Student: Which surface of the flagellar protein FliT does this nanobody cover?

Target: MASGAKLLALYDAILAISQQMREHAQADEWDALVDKELERRQLVAALRTELEIAPSPLNPAEQTQSETTIKAILSLDEETRKLAERWMGELGEKLGSIKTSRRLQNTYLAP

Starting nanobody: QVQLQESGGGLVQAGGSLRLSCAASGNILNILVMGWYRQAPGKEREFVAAITFNGNTYYADSVKGRFTISRDNAKNTVYLQMNSLKPEDTAVYYCASINLDYWGQGTQVTVSS

In silico complex, binder last:
Amino acid sequence: MASGAKLLALYDAILAISQQMREHAQADEWDALVDKELERRQLVAALRTELEIAPSPLNPAEQTQSETTIKAILSLDEETRKLAERWMGELGEKLGSIKTSRRLQNTYLAP
Amino acid sequence: QVQLQESGGGLVQAGGSLRLSCAASGNILNILVMGWYRQAPGKEREFVAAITFNGNTYYADSVKGRFTISRDNAKNTVYLQMNSLKPEDTAVYYCASINLDYWGQGTQVTVSS
Repeated sequence: MASGAKLLALYDAILAISQQMREHAQADEWDALVDKELERRQLVAALRTELEIAPSPLNPAEQTQSETTIKAILSLDEETRKLAERWMGELGEKLGSIKTSRRLQNTYLAP
Repeated sequence: QVQLQESGGGLVQAGGSLRLSCAASGNILNILVMGWYRQAPGKEREFVAAITFNGNTYYADSVKGRFTISRDNAKNTVYLQMNSLKPEDTAVYYCASINLDYWGQGTQVTVSS
């Protein structure tokens, strides 16, 4: 039913999307990153379904390849997450300054 | 949604070749892994080959070295070149979007001995 090659194709597609997500994070392209995460979620759902049908379809070489791919995905995801968290922290600081400026305009500088 | 249409099936003698095509139309932007499956009479549908959006290919052991999957992104079409065909390759061949679970109608391939 499930095929080792099918699983490896799904892992490879997830890795490729994860690489694109890291690139988007590095370029401050956050809407594009979100779009790629939605695509990645569909691939993960398909992978989960295949693993439920045949939990151990991989031969030893395929297992080694999958483990290498998973480690690469996790490493990319860690880096992407750190970049996103840094950007969200910077945005929070800017929003705080905007709130202060708005209060001044609404109370002190109001006509 | 997505429509997948196979073509190119038929009758061929053992040792011969066929090329299957799968044209995709509709909302195809999220199709990331395309593949071919086959189902012989009385058997479960089995995986044959897949191609990812970035061009990497994967094959079932039973077809490695004989079948080649390829993609023409300009035409939104995936191909399965089938060489050195055997009677055991006789089946209905289906094109599918693996990550979105869309399926074509199927095309019959019959390999005579």

Tutor: A helical face, with the target's A5, K6, A9, D12, A13 and A16 along one stretch and E39, Q42 and L43 along another. Numbering is sequential along each chain, with no antibody scheme. All structures and binding outcomes here are computer predictions, not measurements.

Student: The first design swaps the binder's L to M at position 29 and N to W at position 99. L29 has no steady contact, while N99, in CDR3, rests on the target's L43. Is stronger engagement predicted?

Tutor: No, it is predicted to be far weaker, with no credible pose. Tryptophan may be too bulky there, but either swap could be responsible.

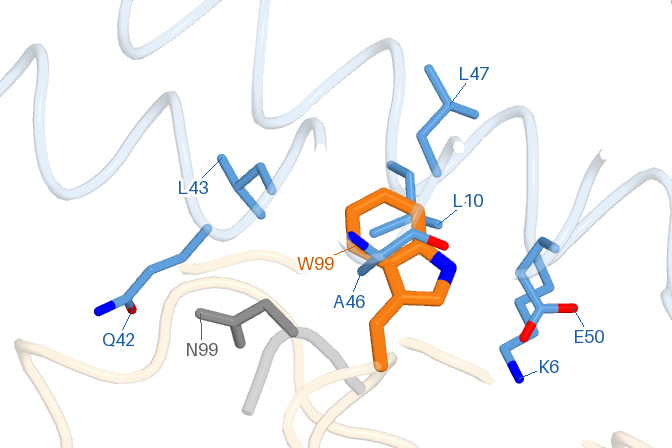
N to W at position 99, overlaid on the starting pose near Q42, L43 and A46, with the old side chain gray, the new orange and target residues blue. The close-ups each come from a single predicted structure, whose polar contacts are dashed; the text goes by what most predictions agree on, which may be fewer bonds.

Student: Take L to Y at position 32 in CDR1, with L to M at position 100 in CDR3. L32 touches the target's E39 and L43, and L100 its Q42. What's the predicted effect on binding?

Tutor: The pair is expected to diminish it. Y32 keeps both neighbors, adds I17 and hydrogen-bonds to E39, while M100 still meets Q42. The contacts don't explain the decline.

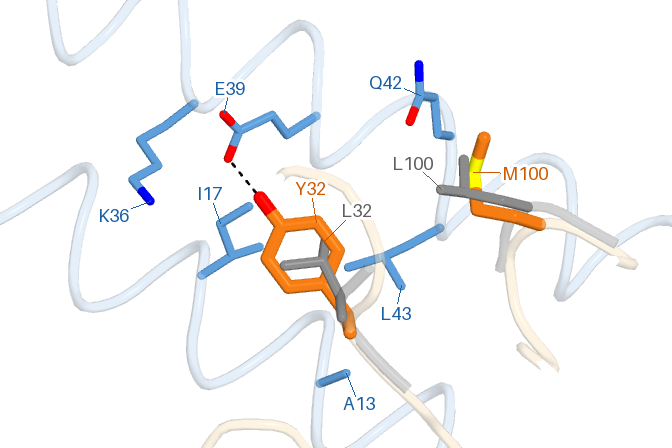
L to Y at position 32 and L to M at position 100, with the target's I17, E39, Q42 and L43.

Student: Next come L to R at position 29 and Y to E at position 59, where the CDR2 tyrosine grazes the target's A5. Is affinity predicted to fall?

Tutor: No, to rise, and this becomes the parent sequence. R29 brushes the target's E39 and E59 still grazes A5. The binder's T52 gains a hydrogen bond to D12, though its I98 leaves L10 and its L100 leaves Q42. Arginine may suit the acidic E39, but neither swap is tested alone.

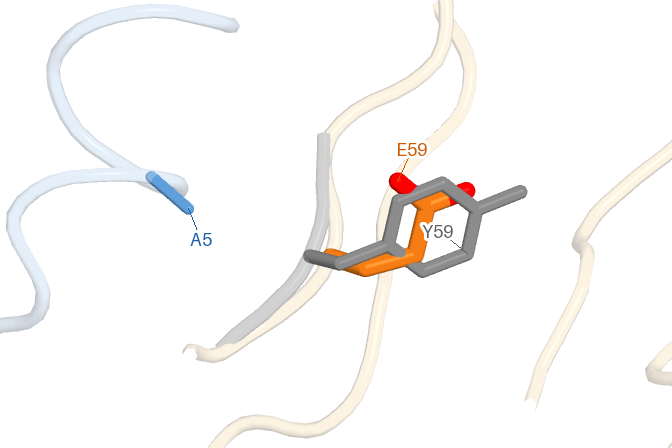
Y to E at position 59, beside the target's A5.

Student: CDR2's N54 lies against the target's A16. Does N to D at position 54 hurt predicted binding?

Tutor: Yes, it hurts. Aspartate only skims A16, and the binder's T52 loses its bond to D12. Repulsion from the acidic D12 may contribute.

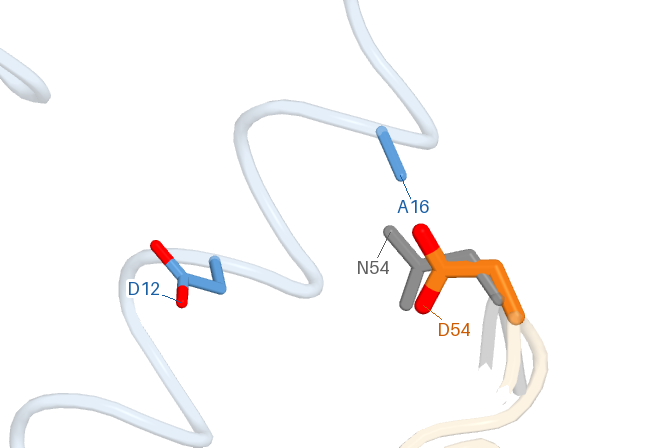
N to D at position 54, near the target's D12 and A16.

Student: CDR3's D101 has no steady target contact. Should D to G at position 101 make the binder engage more strongly?

Tutor: No, less strongly in the model. Glycine makes no steady contact either, so any effect is probably indirect, perhaps a floppier loop.

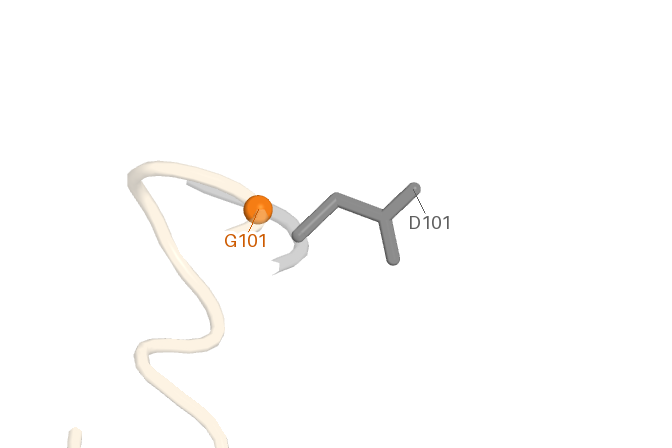
D to G at position 101, with no target residue close enough to draw.

Student: What's expected from L to E at position 32 with I to T at position 98? L32 sits on the target's E39 and L43, and CDR3's I98 on its K6.

Tutor: Predicted binding is greatly diminished, with no reliable placement. Glutamate would put like charges together at E39, and threonine offers less nonpolar surface to K6. Either could matter.

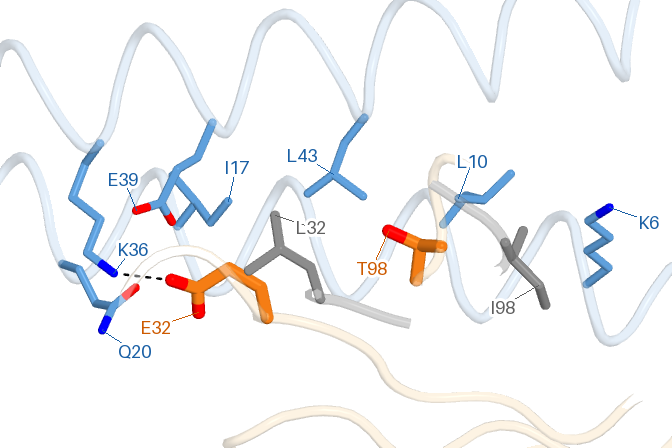
L to E at position 32 and I to T at position 98, with the target's K6, L10, E39 and L43.

Student: In the parent sequence, CDR2's F53 covers the target's A13, A16, I17 and Q20. Does F to W at position 53 cost predicted affinity?

Tutor: Yes, a great deal. Tryptophan keeps only A16. The binder's I98 regains L10, but its L32 leaves L43 and its T52 loses A9 and the D12 bond. The larger ring seems to fit poorly and displace its neighbors.

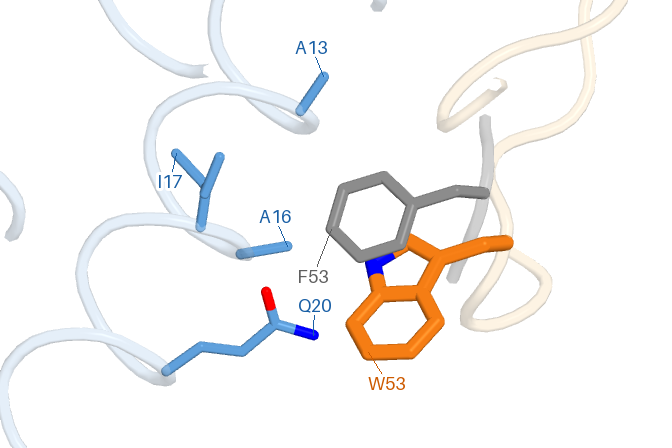
F to W at position 53, with the target's A13, A16, I17 and Q20.

Student: Does F to R at position 53, on that same patch, harm modelled binding?

Tutor: Yes, though less severely. Arginine merely brushes Q20. The binder's N30 bonds to E39 and its V33 reaches A13, but L32 and T52 suffer the same losses. This mostly nonpolar patch apparently prefers a compact hydrophobic ring.

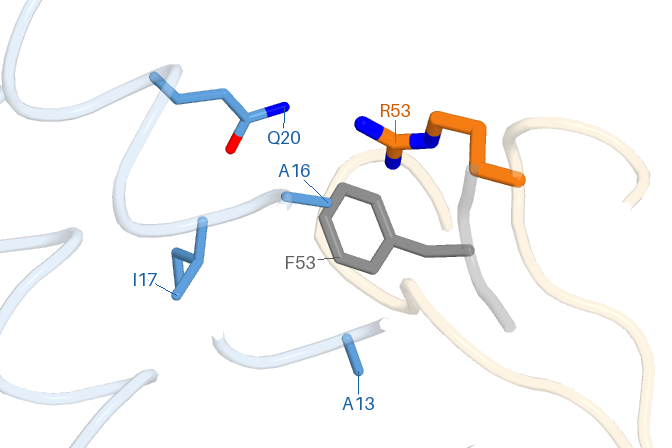
F to R at position 53, with the target's A13, A16, I17 and Q20.

Student: Back at the asparagine on the target's A16, is N to R at position 54 predicted to strengthen engagement?

Tutor: No, to weaken it. Arginine keeps A16 and hydrogen-bonds to Q19, but the binder's Y58 loses its bond to D12. That may be a poor trade.

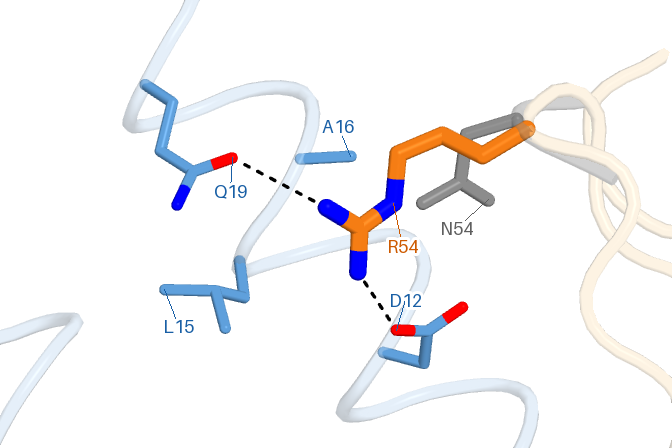
N to R at position 54, with the target's D12, A16 and Q19.

Student: What's L to Q at position 32 likely to do, replacing the leucine on the target's E39 and L43?

Tutor: Little change is predicted, so the parent sequence stays. Glutamine keeps L43, adds I17 and hydrogen-bonds to E39. The binder's I98 regains L10, but its T52 loses A9 and the D12 bond, and its F53 loses I17. Gains and losses seem to cancel.

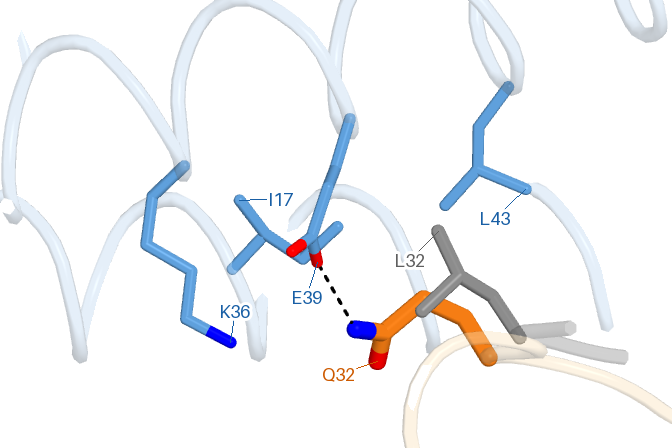
L to Q at position 32, with the target's I17, E39 and L43.

Student: CDR2's T52 touches the target's A9 and A13 and hydrogen-bonds to D12. Does T to R at position 52 lower predicted affinity?

Tutor: Yes, sharply, and no convincing complex emerges. Although arginine could pair with D12, there is probably no room for it so close to the helix.

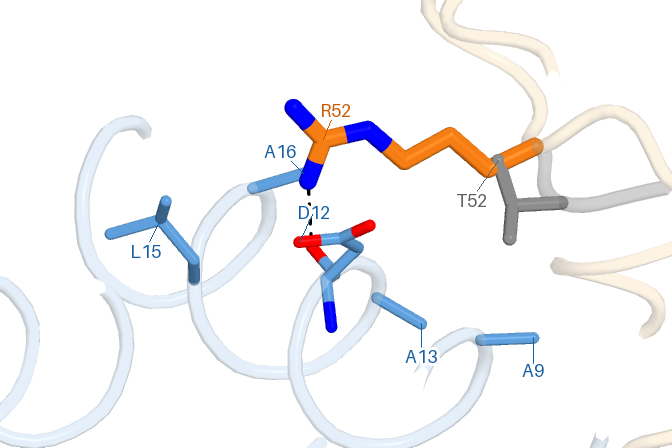
T to R at position 52, with the target's A9, D12 and A13.

Student: Is T to Y at position 52, at those same contacts, expected to hurt binding?

Tutor: Yes, badly, again without a dependable pose. Two chemically different large residues fare alike, which suggests size is the constraint.

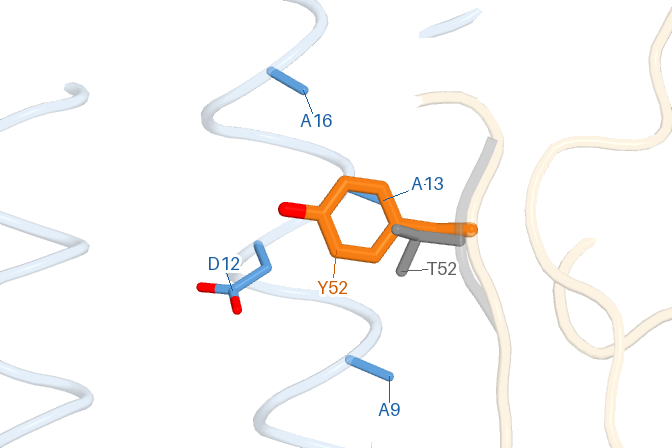
T to Y at position 52, with the target's A9, D12 and A13.

Student: CDR1's N30 now only skims the target's E39 and Q42. Will N to G at position 30 give stronger engagement in the model?

Tutor: Yes, it is predicted to be stronger, and the swap joins the parent sequence. Glycine just grazes Q42, while the binder's L100 settles back onto that residue. Removing a marginal side chain may let the loops sit better.

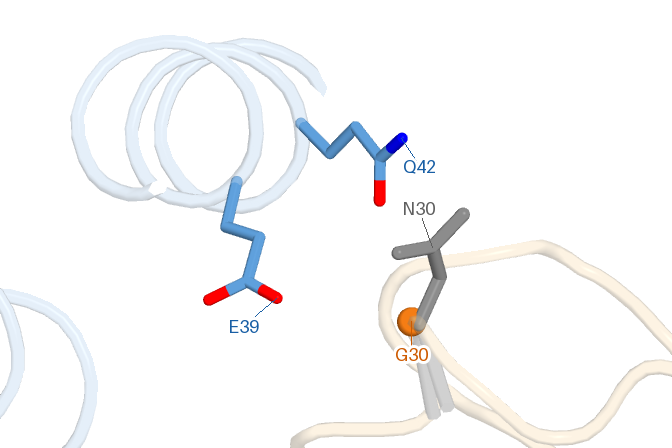
N to G at position 30, near the target's E39 and Q42.

Student: CDR2's Y58 lies across the target's A5, L8, A9 and D12, hydrogen-bonding to D12. What's Y to W at position 58 likely to do?

Tutor: It is expected to diminish binding greatly. Tryptophan touches all four and Q65 too, but the hydrogen bond is gone. Extra surface apparently can't replace it.

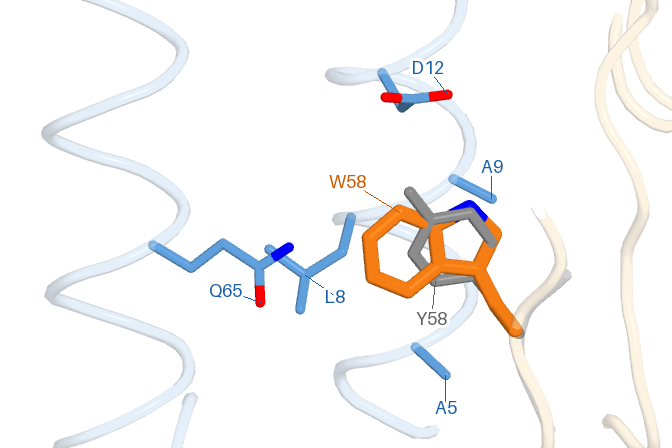
Y to W at position 58, with the target's A5, L8, A9, D12 and Q65.

Student: With N99 resting on the target's L43, does N to D at position 99 lose predicted affinity?

Tutor: No, it is roughly preserved, and the swap isn't kept. Aspartate holds L43 and hydrogen-bonds to Q42, as does the binder's G30 backbone, while T52 slips off D12. Such bonds may gain little over bonds to water.

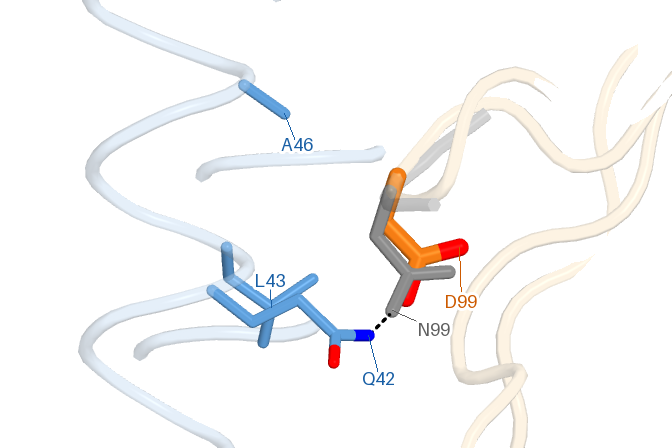
N to D at position 99, with the target's Q42, L43 and A46.

Student: Does Y to R at position 58, replacing the tyrosine bonded to the target's D12, hurt predicted binding?

Tutor: No, it helps, giving a new parent sequence. Arginine still lies over A5, L8 and A9, forms a salt bridge with D12 and hydrogen-bonds to Q65. The binder's T52 loses contact with A9 and D12, and its N56 loses a bond to D12, but the charge pairing seems to outweigh that.

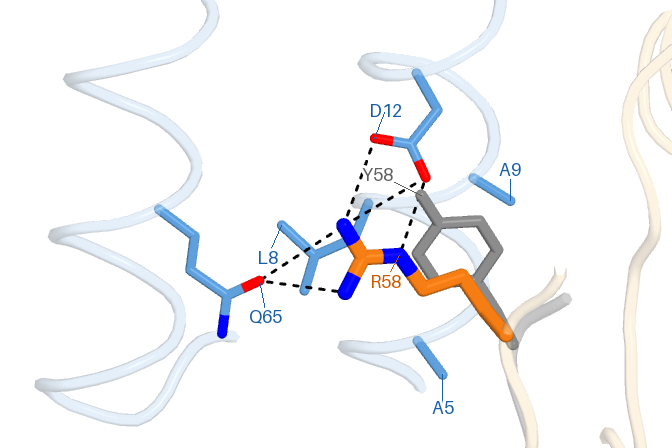
Y to R at position 58, with the target's A5, L8, A9, D12 and Q65.

Student: Starting from that arginine and its salt bridge, should R to M at position 58 engage more strongly?

Tutor: No, far less strongly in the prediction, with no trustworthy pose. Methionine is long and flexible too, but lacks a hydrogen-bond donor for the target's D12, the likely missing piece.

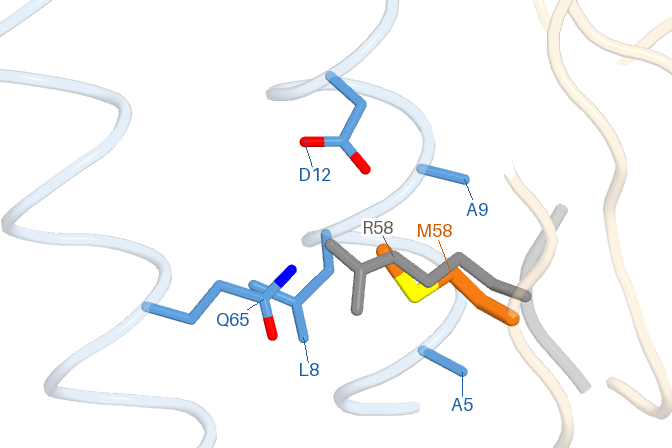
R to M at position 58, with the target's A5, L8, A9, D12 and Q65.

Student: What's the likely effect of N to K at position 54, where asparagine meets the target's A16?

Tutor: Binding is predicted to weaken. Lysine still touches A16, so contacts offer no explanation. With aspartate and arginine also worse, a small neutral residue seems preferable.

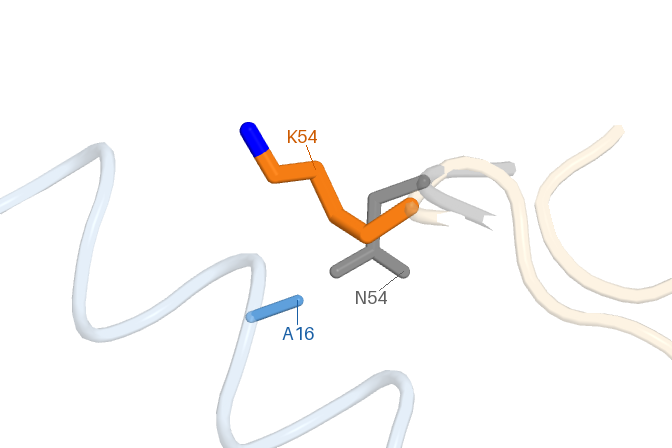
N to K at position 54, beside the target's A16.

Student: Does R to D at position 58, replacing the partner of the target's D12 and Q65, reduce predicted affinity?

Tutor: Yes, drastically, and the binder finds no convincing position. A short acid would probably repel D12 and cover less of the helix.

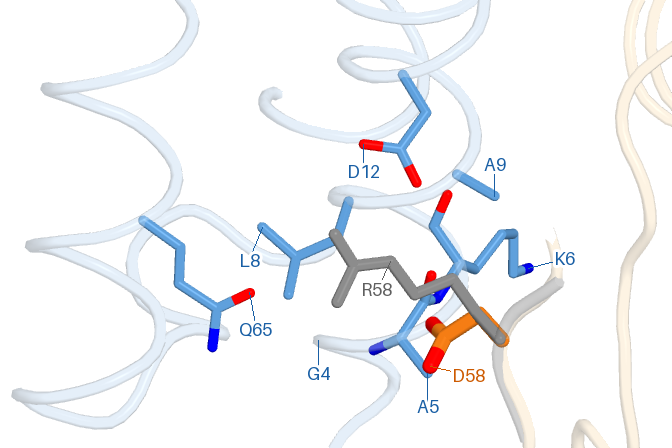
R to D at position 58, overlaid on the parent sequence's pose, with the target's A5, L8, A9, D12 and Q65.

Student: Which design comes out best overall?

Tutor: The one carrying L to R at position 29, N to G at position 30, Y to R at position 58 and Y to E at position 59. Its predicted binding is far better than the start's, with moderate confidence in the interface.

Final nanobody: QVQLQESGGGLVQAGGSLRLSCAASGNIRGILVMGWYRQAPGKEREFVAAITFNGNTREADSVKGRFTISRDNAKNTVYLQMNSLKPEDTAVYYCASINLDYWGQGTQVTVSS

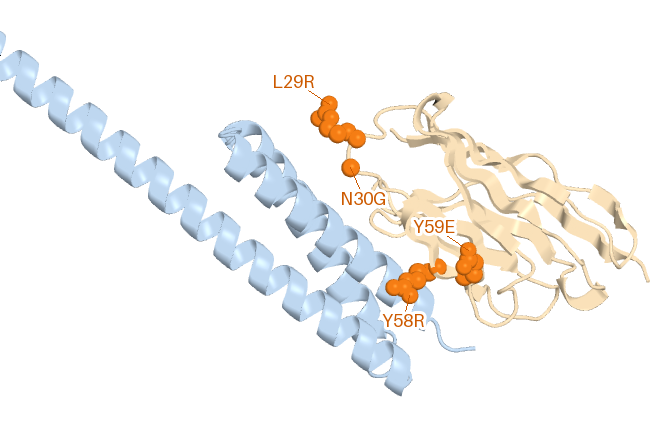
The final complex, with the target pale blue, the binder pale orange and side chains that differ from the start as orange spheres.

Student: So what does this target want from a binder?

Tutor: The predictions favor a side chain at binder position 58 that spans the target's A5, L8 and A9 and donates a hydrogen bond to D12, with arginine ahead of tyrosine. They favor phenylalanine at 53 over A13, A16 and I17, flanked by a small threonine at 52 and a neutral asparagine at 54.

Near the target's E39, Q42 and L43, they favor glycine at 30 and accept leucine or glutamine at 32 and asparagine or aspartate at 99. The binder's framework Y37 and F47, never varied, join I98 around the target's K6.

They disfavor bulk at 52, tryptophan or arginine at 53, charge at 54, glycine at 101, and anything at 58 that gives up the bond to D12.